# Design review: a nanobody against ribosomal protein uL22

Target, the bacterial large ribosomal subunit protein uL22: MPTEAKAIARNVKVTPRKVRLVIDLVRGLEVKQALSILGNVNRSASKPVIKVIKSAVANAVNNFGMDEDTLYIDEIYANDGLKMKRYMPRAKGSASGLVKRSSNITVVVKMK

Starting nanobody (VHH): EVQLVESGGGLVQAGGSLRLSCVASGIIIINRQMAWYRQPPGNERDWVATIFGDIIGYADSVKGRFTVSRDNAKNTLYLQMNSLEPEDTATYYCWDKQSNIWGQGTLVTVSS

The site comprised the target's helical residues Leu21, Asp24, Leu25, Gln33, Ser36, Ile37 and Asn40, and its loop residues Arg27, Leu29, Val41 and Arg43. Numbering is sequential along each chain and follows no antibody scheme.

The binder initially engaged it through Gln33 in CDR1, Phe52, Asp54 and Ile55 in CDR2, Lys97 in CDR3, and framework residues Tyr37, Trp47 and Lys63. Each step mutated the parent, meaning the best design so far. All structures and outcomes were computed, and none was confirmed by experiment.

## CDR3 and the CDR2 flank

In step 1, the K97N mutation greatly loosened predicted binding. The binder's Lys97 had hydrogen-bonded to the backbone of target Arg27 and rested against Leu29. The variant could not be placed reliably, perhaps because asparagine is too short to do both jobs.

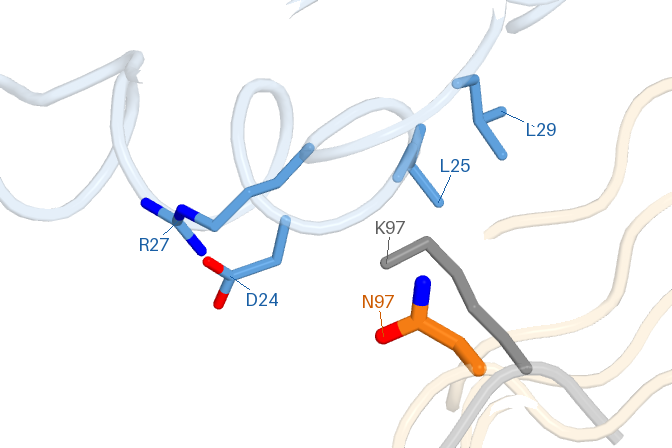
K97N beside target Asp24, Leu25, Arg27 and Leu29, with the old side chain gray, the new one orange and target residues blue. Here and below, any dashes link polar atoms that lie close in one sampled model; the text goes by what most predictions agree on, which may be fewer bonds.

With G57L and Y58L in step 2, the modelled complex seemed more loosely bound. Both CDR2 residues had only grazed target Asn40, with Gly57 also near target Val41. No dependable pose emerged, and neither leucine could be blamed separately.

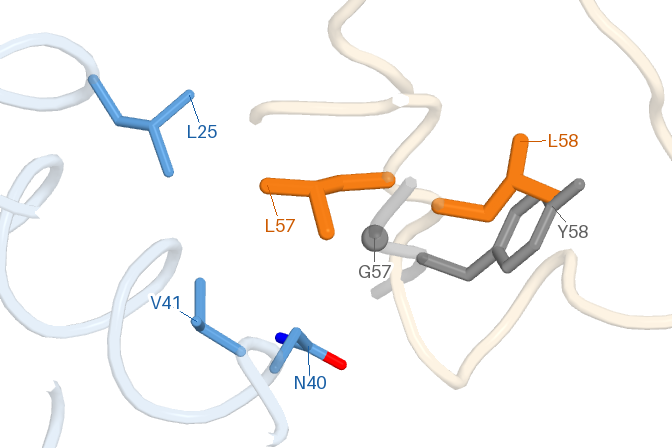
G57L and Y58L with target Leu25, Asn40 and Val41.

For F52I in step 3, predicted binding was essentially unaffected. The binder's Phe52 had leaned on target Leu25, and isoleucine reached Ile37 as well, in a shifted pose. Binder Trp47 traded target Ile37 and Asn40 for Lys32 and Gln33, binder Thr50 gained a hydrogen bond to target Gln33, and binder Gln33 stopped packing against target Leu25. Gains and losses apparently cancelled, and the parent was retained.

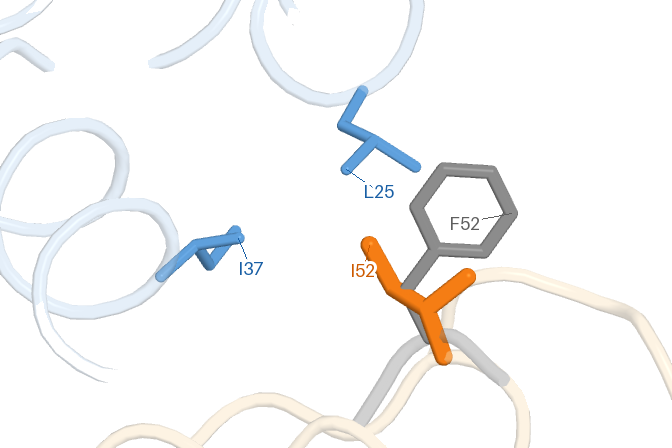
F52I with target Leu25 and Ile37, the old binder laid onto the new pose.

## Around target Arg43 and Leu25

The D54G and Y58N mutations of step 4 spared predicted affinity but were not kept. Glycine lost the salt bridge between binder Asp54 and target Arg43 while retaining the backbone hydrogen bond, suggesting that the charge pair added little. Binder Asn58, like the tyrosine, merely brushed target Asn40.

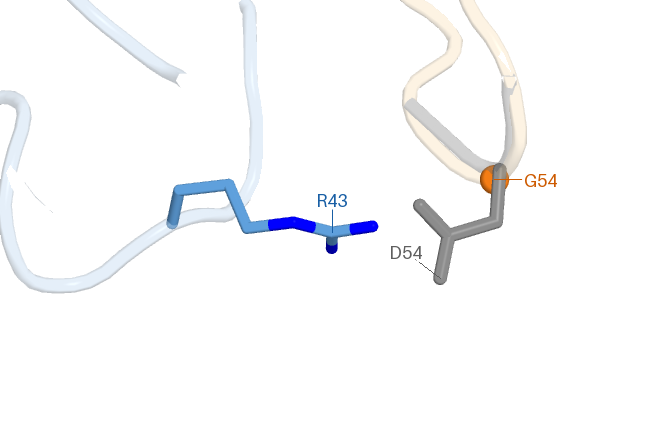
D54G opposite target Arg43.

Introduced together in step 5, Q33E and W95V sharply loosened computed binding. The binder's Gln33 had lain against target Leu25 and hydrogen-bonded to its backbone, while Trp95 in CDR3 skimmed target Leu29. The variant had no trustworthy pose. A charge beside leucine may have been costly, but so may the loss of tryptophan.

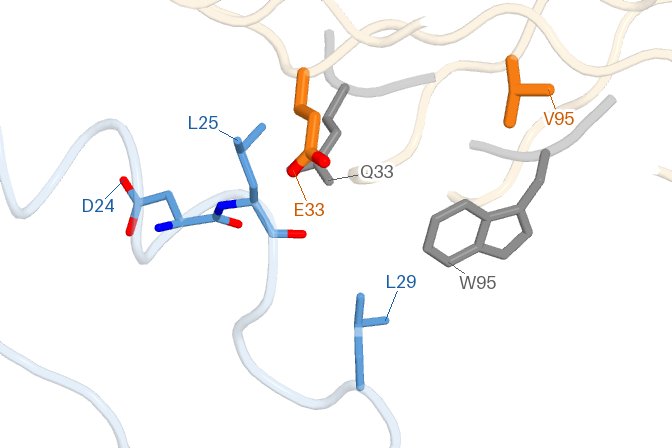
Q33E and W95V with target Asp24, Leu25 and Leu29.

With D54S in step 6, the modelled complex seemed about as tightly bound, and the parent stayed. Serine hydrogen-bonded to target Arg43 without a salt bridge, again suggesting that the charge was dispensable.

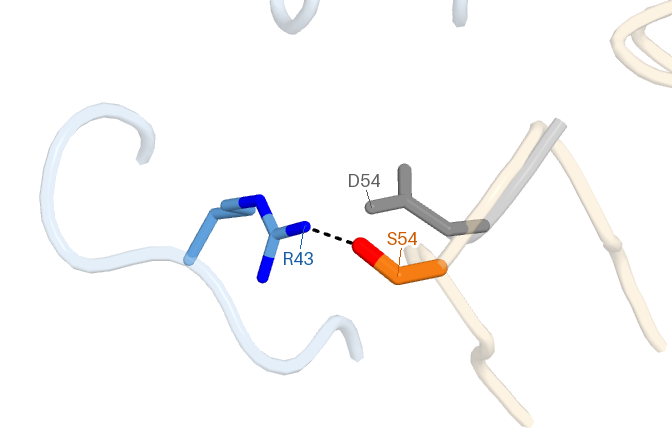
D54S beside target Arg43.

Under T50D in step 7, predicted binding suffered. Thr50 in the binder's CDR2 had made only glancing contact with target Leu25, and the variant's placement was uncertain. Shielding a carboxylate from water beside this nonpolar residue was plausibly unfavorable.

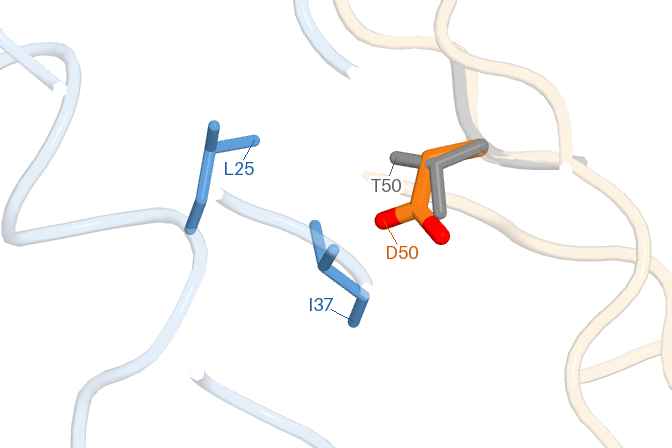
T50D with target Leu25 and Ile37, the variant laid onto the parent's pose.

The D54L mutation in step 8 left computed affinity about level and was not adopted. Leucine gave up both the salt bridge and the hydrogen bond and scarcely reached target Arg43, so neither interaction appeared essential.

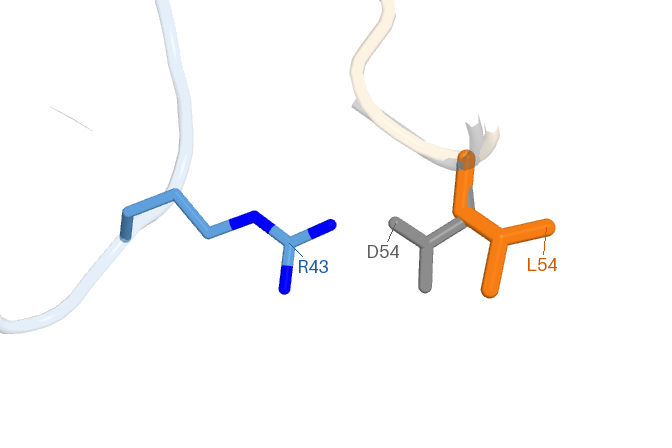
D54L next to target Arg43.

Built into the parent in step 9, Q33Y and I55H greatly weakened predicted binding. Binder Gln33 had engaged target Leu25, and binder Ile55 had nestled among target Leu25, Val41 and Arg43. No reliable pose remained. Either ring may have fitted poorly, and histidine also brought polarity to a largely hydrophobic contact.

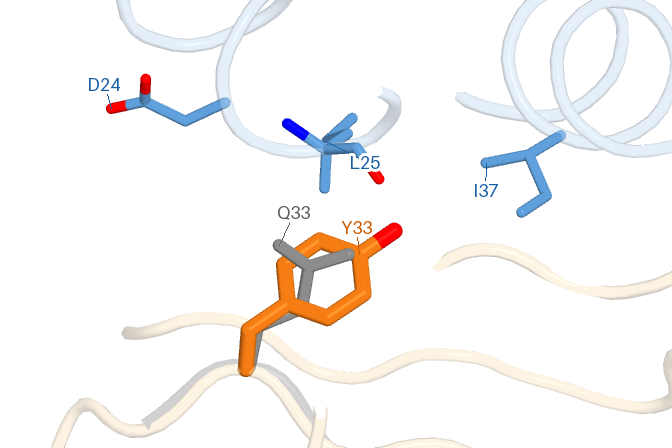
Q33Y with target Asp24, Leu25 and Ile37, the variant laid onto the parent's pose.

## CDR2 along target Asn40 to Arg43

With G57R in step 10, the modelled complex seemed far more loosely bound. Binder Gly57 had lightly touched target Asn40 and Val41, and the variant found no convincing placement. The sparse contact probably reflected glycine's size more than any room for a long, charged side chain.

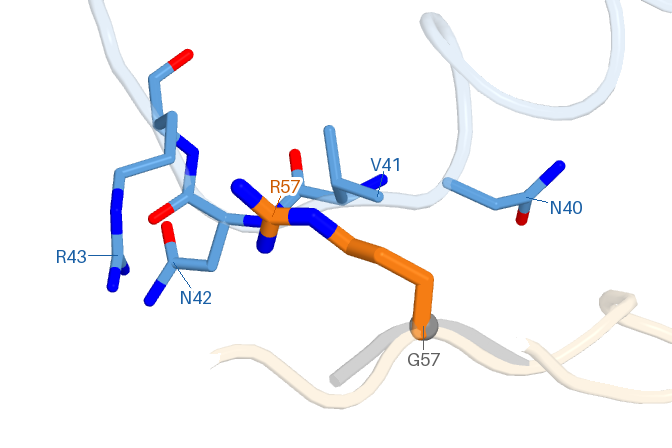
G57R with target Asn40, Val41, Asn42 and Arg43, the variant laid onto the parent's pose.

For T50M and K97T in step 11, predicted binding suffered badly. Binder Thr50 had hardly met target Leu25, whereas binder Lys97 had held target Arg27 and Leu29, and the new pose was unresolved. Step 1 made the lost lysine a likely cause, without clearing methionine.

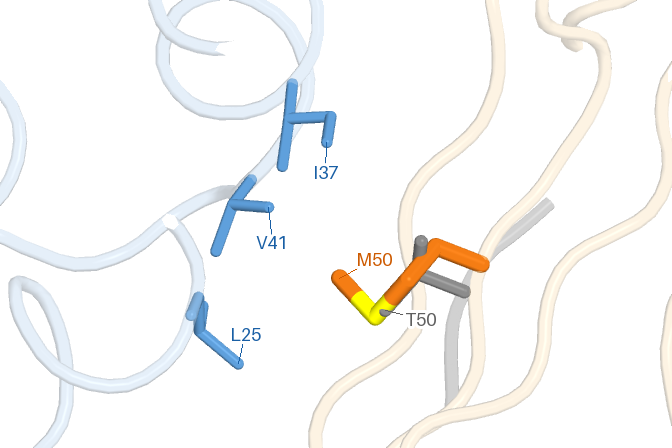
T50M with target Leu25, Ile37 and Val41.

The D54W mutation in step 12 compromised predicted affinity. It replaced the binder's salt-bridge partner for target Arg43 and left no dependable pose. Since glycine, serine and leucine had been tolerated, tryptophan's bulk was a likelier cause than the missing charge.

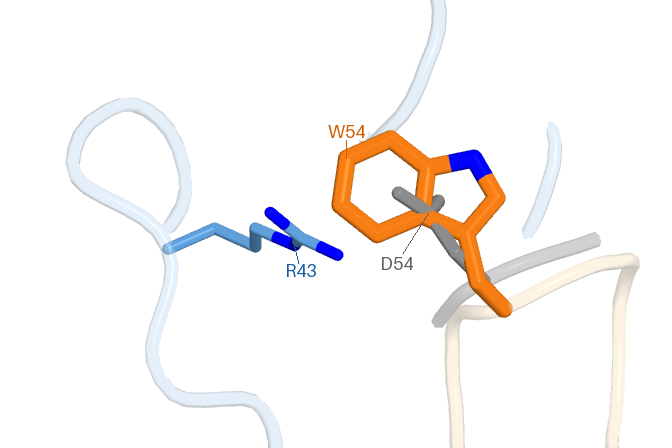
D54W beside target Arg43.

Added in step 13, I55Y and G57L severely loosened computed binding. They replaced the binder's isoleucine against target Leu25, Val41 and Arg43 and its glycine beside target Asn40, leaving the pose uncertain. Crowding was plausible at either position.

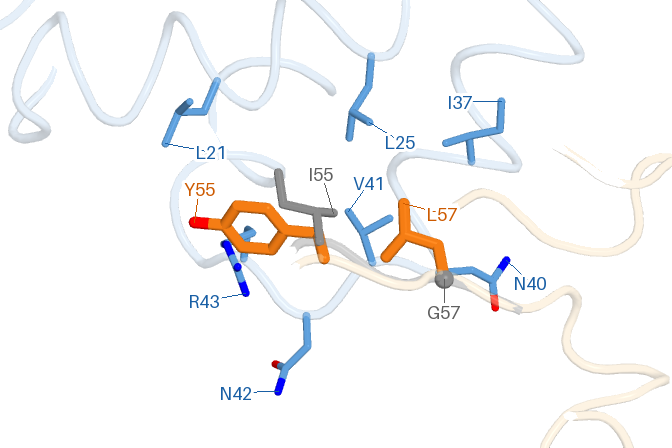
I55Y and G57L with target residues including Leu25, Asn40, Val41 and Arg43, the variant laid onto the parent's pose.

## The target helix at Leu21, Asp24 and Leu25

With T50V and F52Y in step 14, the modelled complex seemed more tightly bound, and this design became the parent. Binder Tyr52 kept phenylalanine's contact with target Leu25 and added packing and a hydrogen bond to Asp24, a natural partner for a hydroxyl. Binder Val50 lightly touched target Ile37 and Val41 as well as Leu25, a nonpolar setting suited to valine. Either mutation, or both, could have supplied the gain.

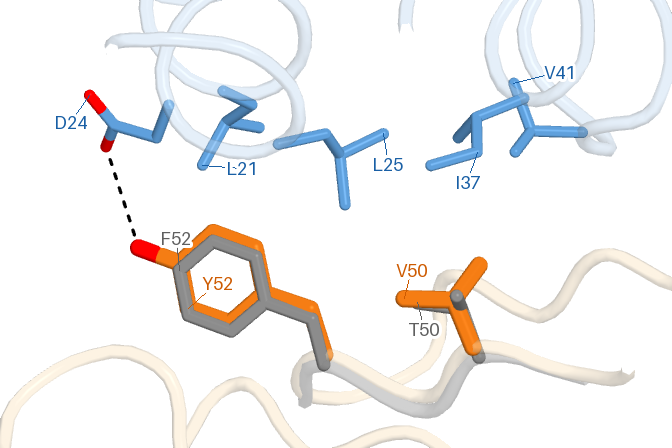
F52Y and T50V with target Leu21, Asp24, Leu25, Ile37 and Val41.

Under Q33L in step 15, predicted binding improved, and the mutation was carried forward. The binder gave up glutamine's hydrogen bond to the backbone of target Leu25, while leucine settled against both Asp24 and Leu25. Nonpolar packing here was apparently worth more than that bond.

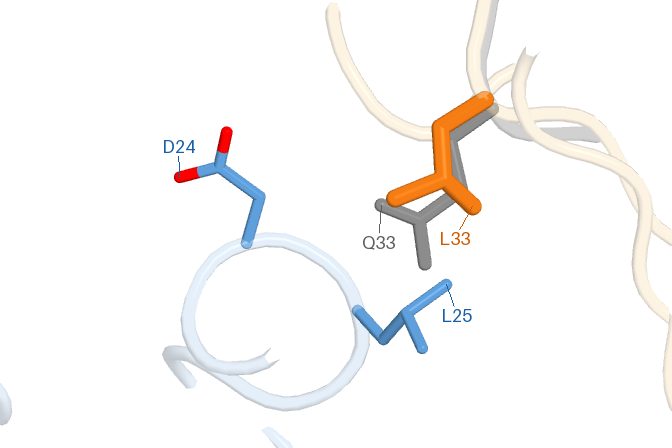
Q33L with target Asp24 and Leu25.

The Y52V mutation in step 16 severely compromised predicted affinity. In the parent, binder Tyr52 covered target Leu21, Asp24 and Leu25 and hydrogen-bonded to Asp24, whereas valine only grazed Leu25. It was probably too short to span the patch. The larger isoleucine had been tolerated, though in an earlier parent and with a shifted pose.

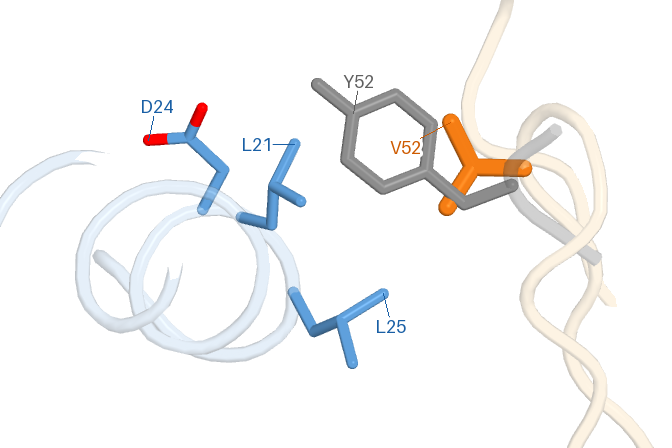
Y52V with target Leu21, Asp24 and Leu25.

## The flanks at target Asn40 and Arg27

Engineered into the parent in step 17, G57A preserved predicted binding and was not kept. Alanine packed against target Asn40, where glycine had only skimmed Asn40 and Val41. There seemed to be room for a methyl group, but the extra contact brought no clear benefit.

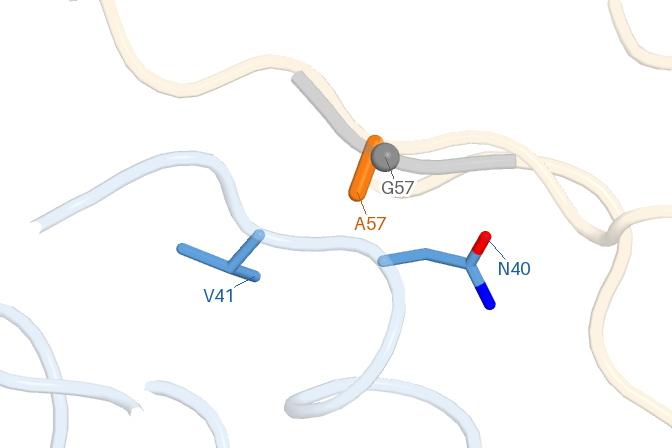
G57A with target Asn40 and Val41.

With I56F and K97E in step 18, the modelled complex seemed much more loosely bound. Ile56 in CDR2 had just brushed target Asn40 and Val41, and binder Lys97 had bonded to the backbone of target Arg27. No reliable pose emerged. Glutamate cannot donate lysine's hydrogen bond, which may explain the loss, although phenylalanine was never tested alone.

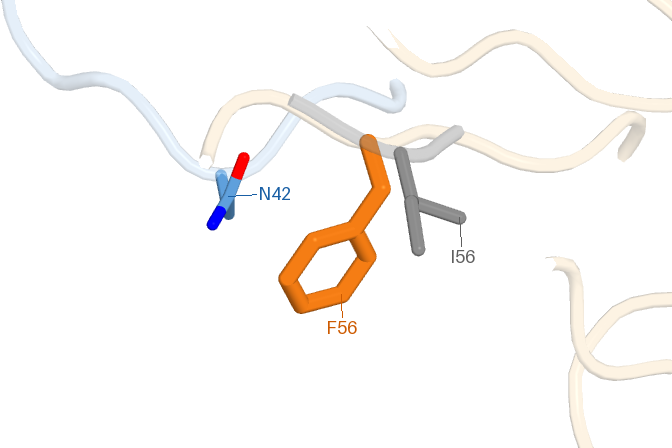
I56F beside target Asn42.

## The whole interface

The best design came from step 15, carried Q33L, T50V and F52Y, and was predicted to bind far better than the start, with a confidently modelled interface.

Its sequence: EVQLVESGGGLVQAGGSLRLSCVASGIIIINRLMAWYRQPPGNERDWVAVIYGDIIGYADSVKGRFTVSRDNAKNTLYLQMNSLEPEDTATYYCWDKQSNIWGQGTLVTVSS

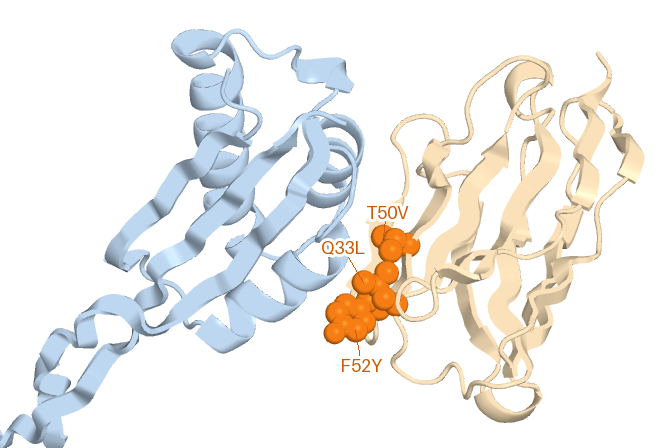
The whole final complex, target pale blue and binder pale orange, with the side chains changed by Q33L, T50V and F52Y as orange spheres.

The predictions favored a binder that surrounded target Leu25 with hydrophobic side chains: leucine at binder position 33, isoleucine at 55, and tyrosine at 52, which also bonded to target Asp24. Valine at 50 accompanied that tyrosine, though its own contribution was unknown. They also favored keeping binder Lys97 against target Arg27 and Leu29, since every variant lacking it fared far worse. The framework contacts were never varied: binder Tyr37 met target Gln33, binder Trp47 met target Ser36, Ile37 and Asn40, and binder Lys63 met target Asn40.

Binder position 54 accepted several side chains, with or without a salt bridge, while position 57 suited glycine or alanine. The predictions argued against tryptophan at 54, large residues at 57, aspartate at 50 and a side chain as short as valine at 52.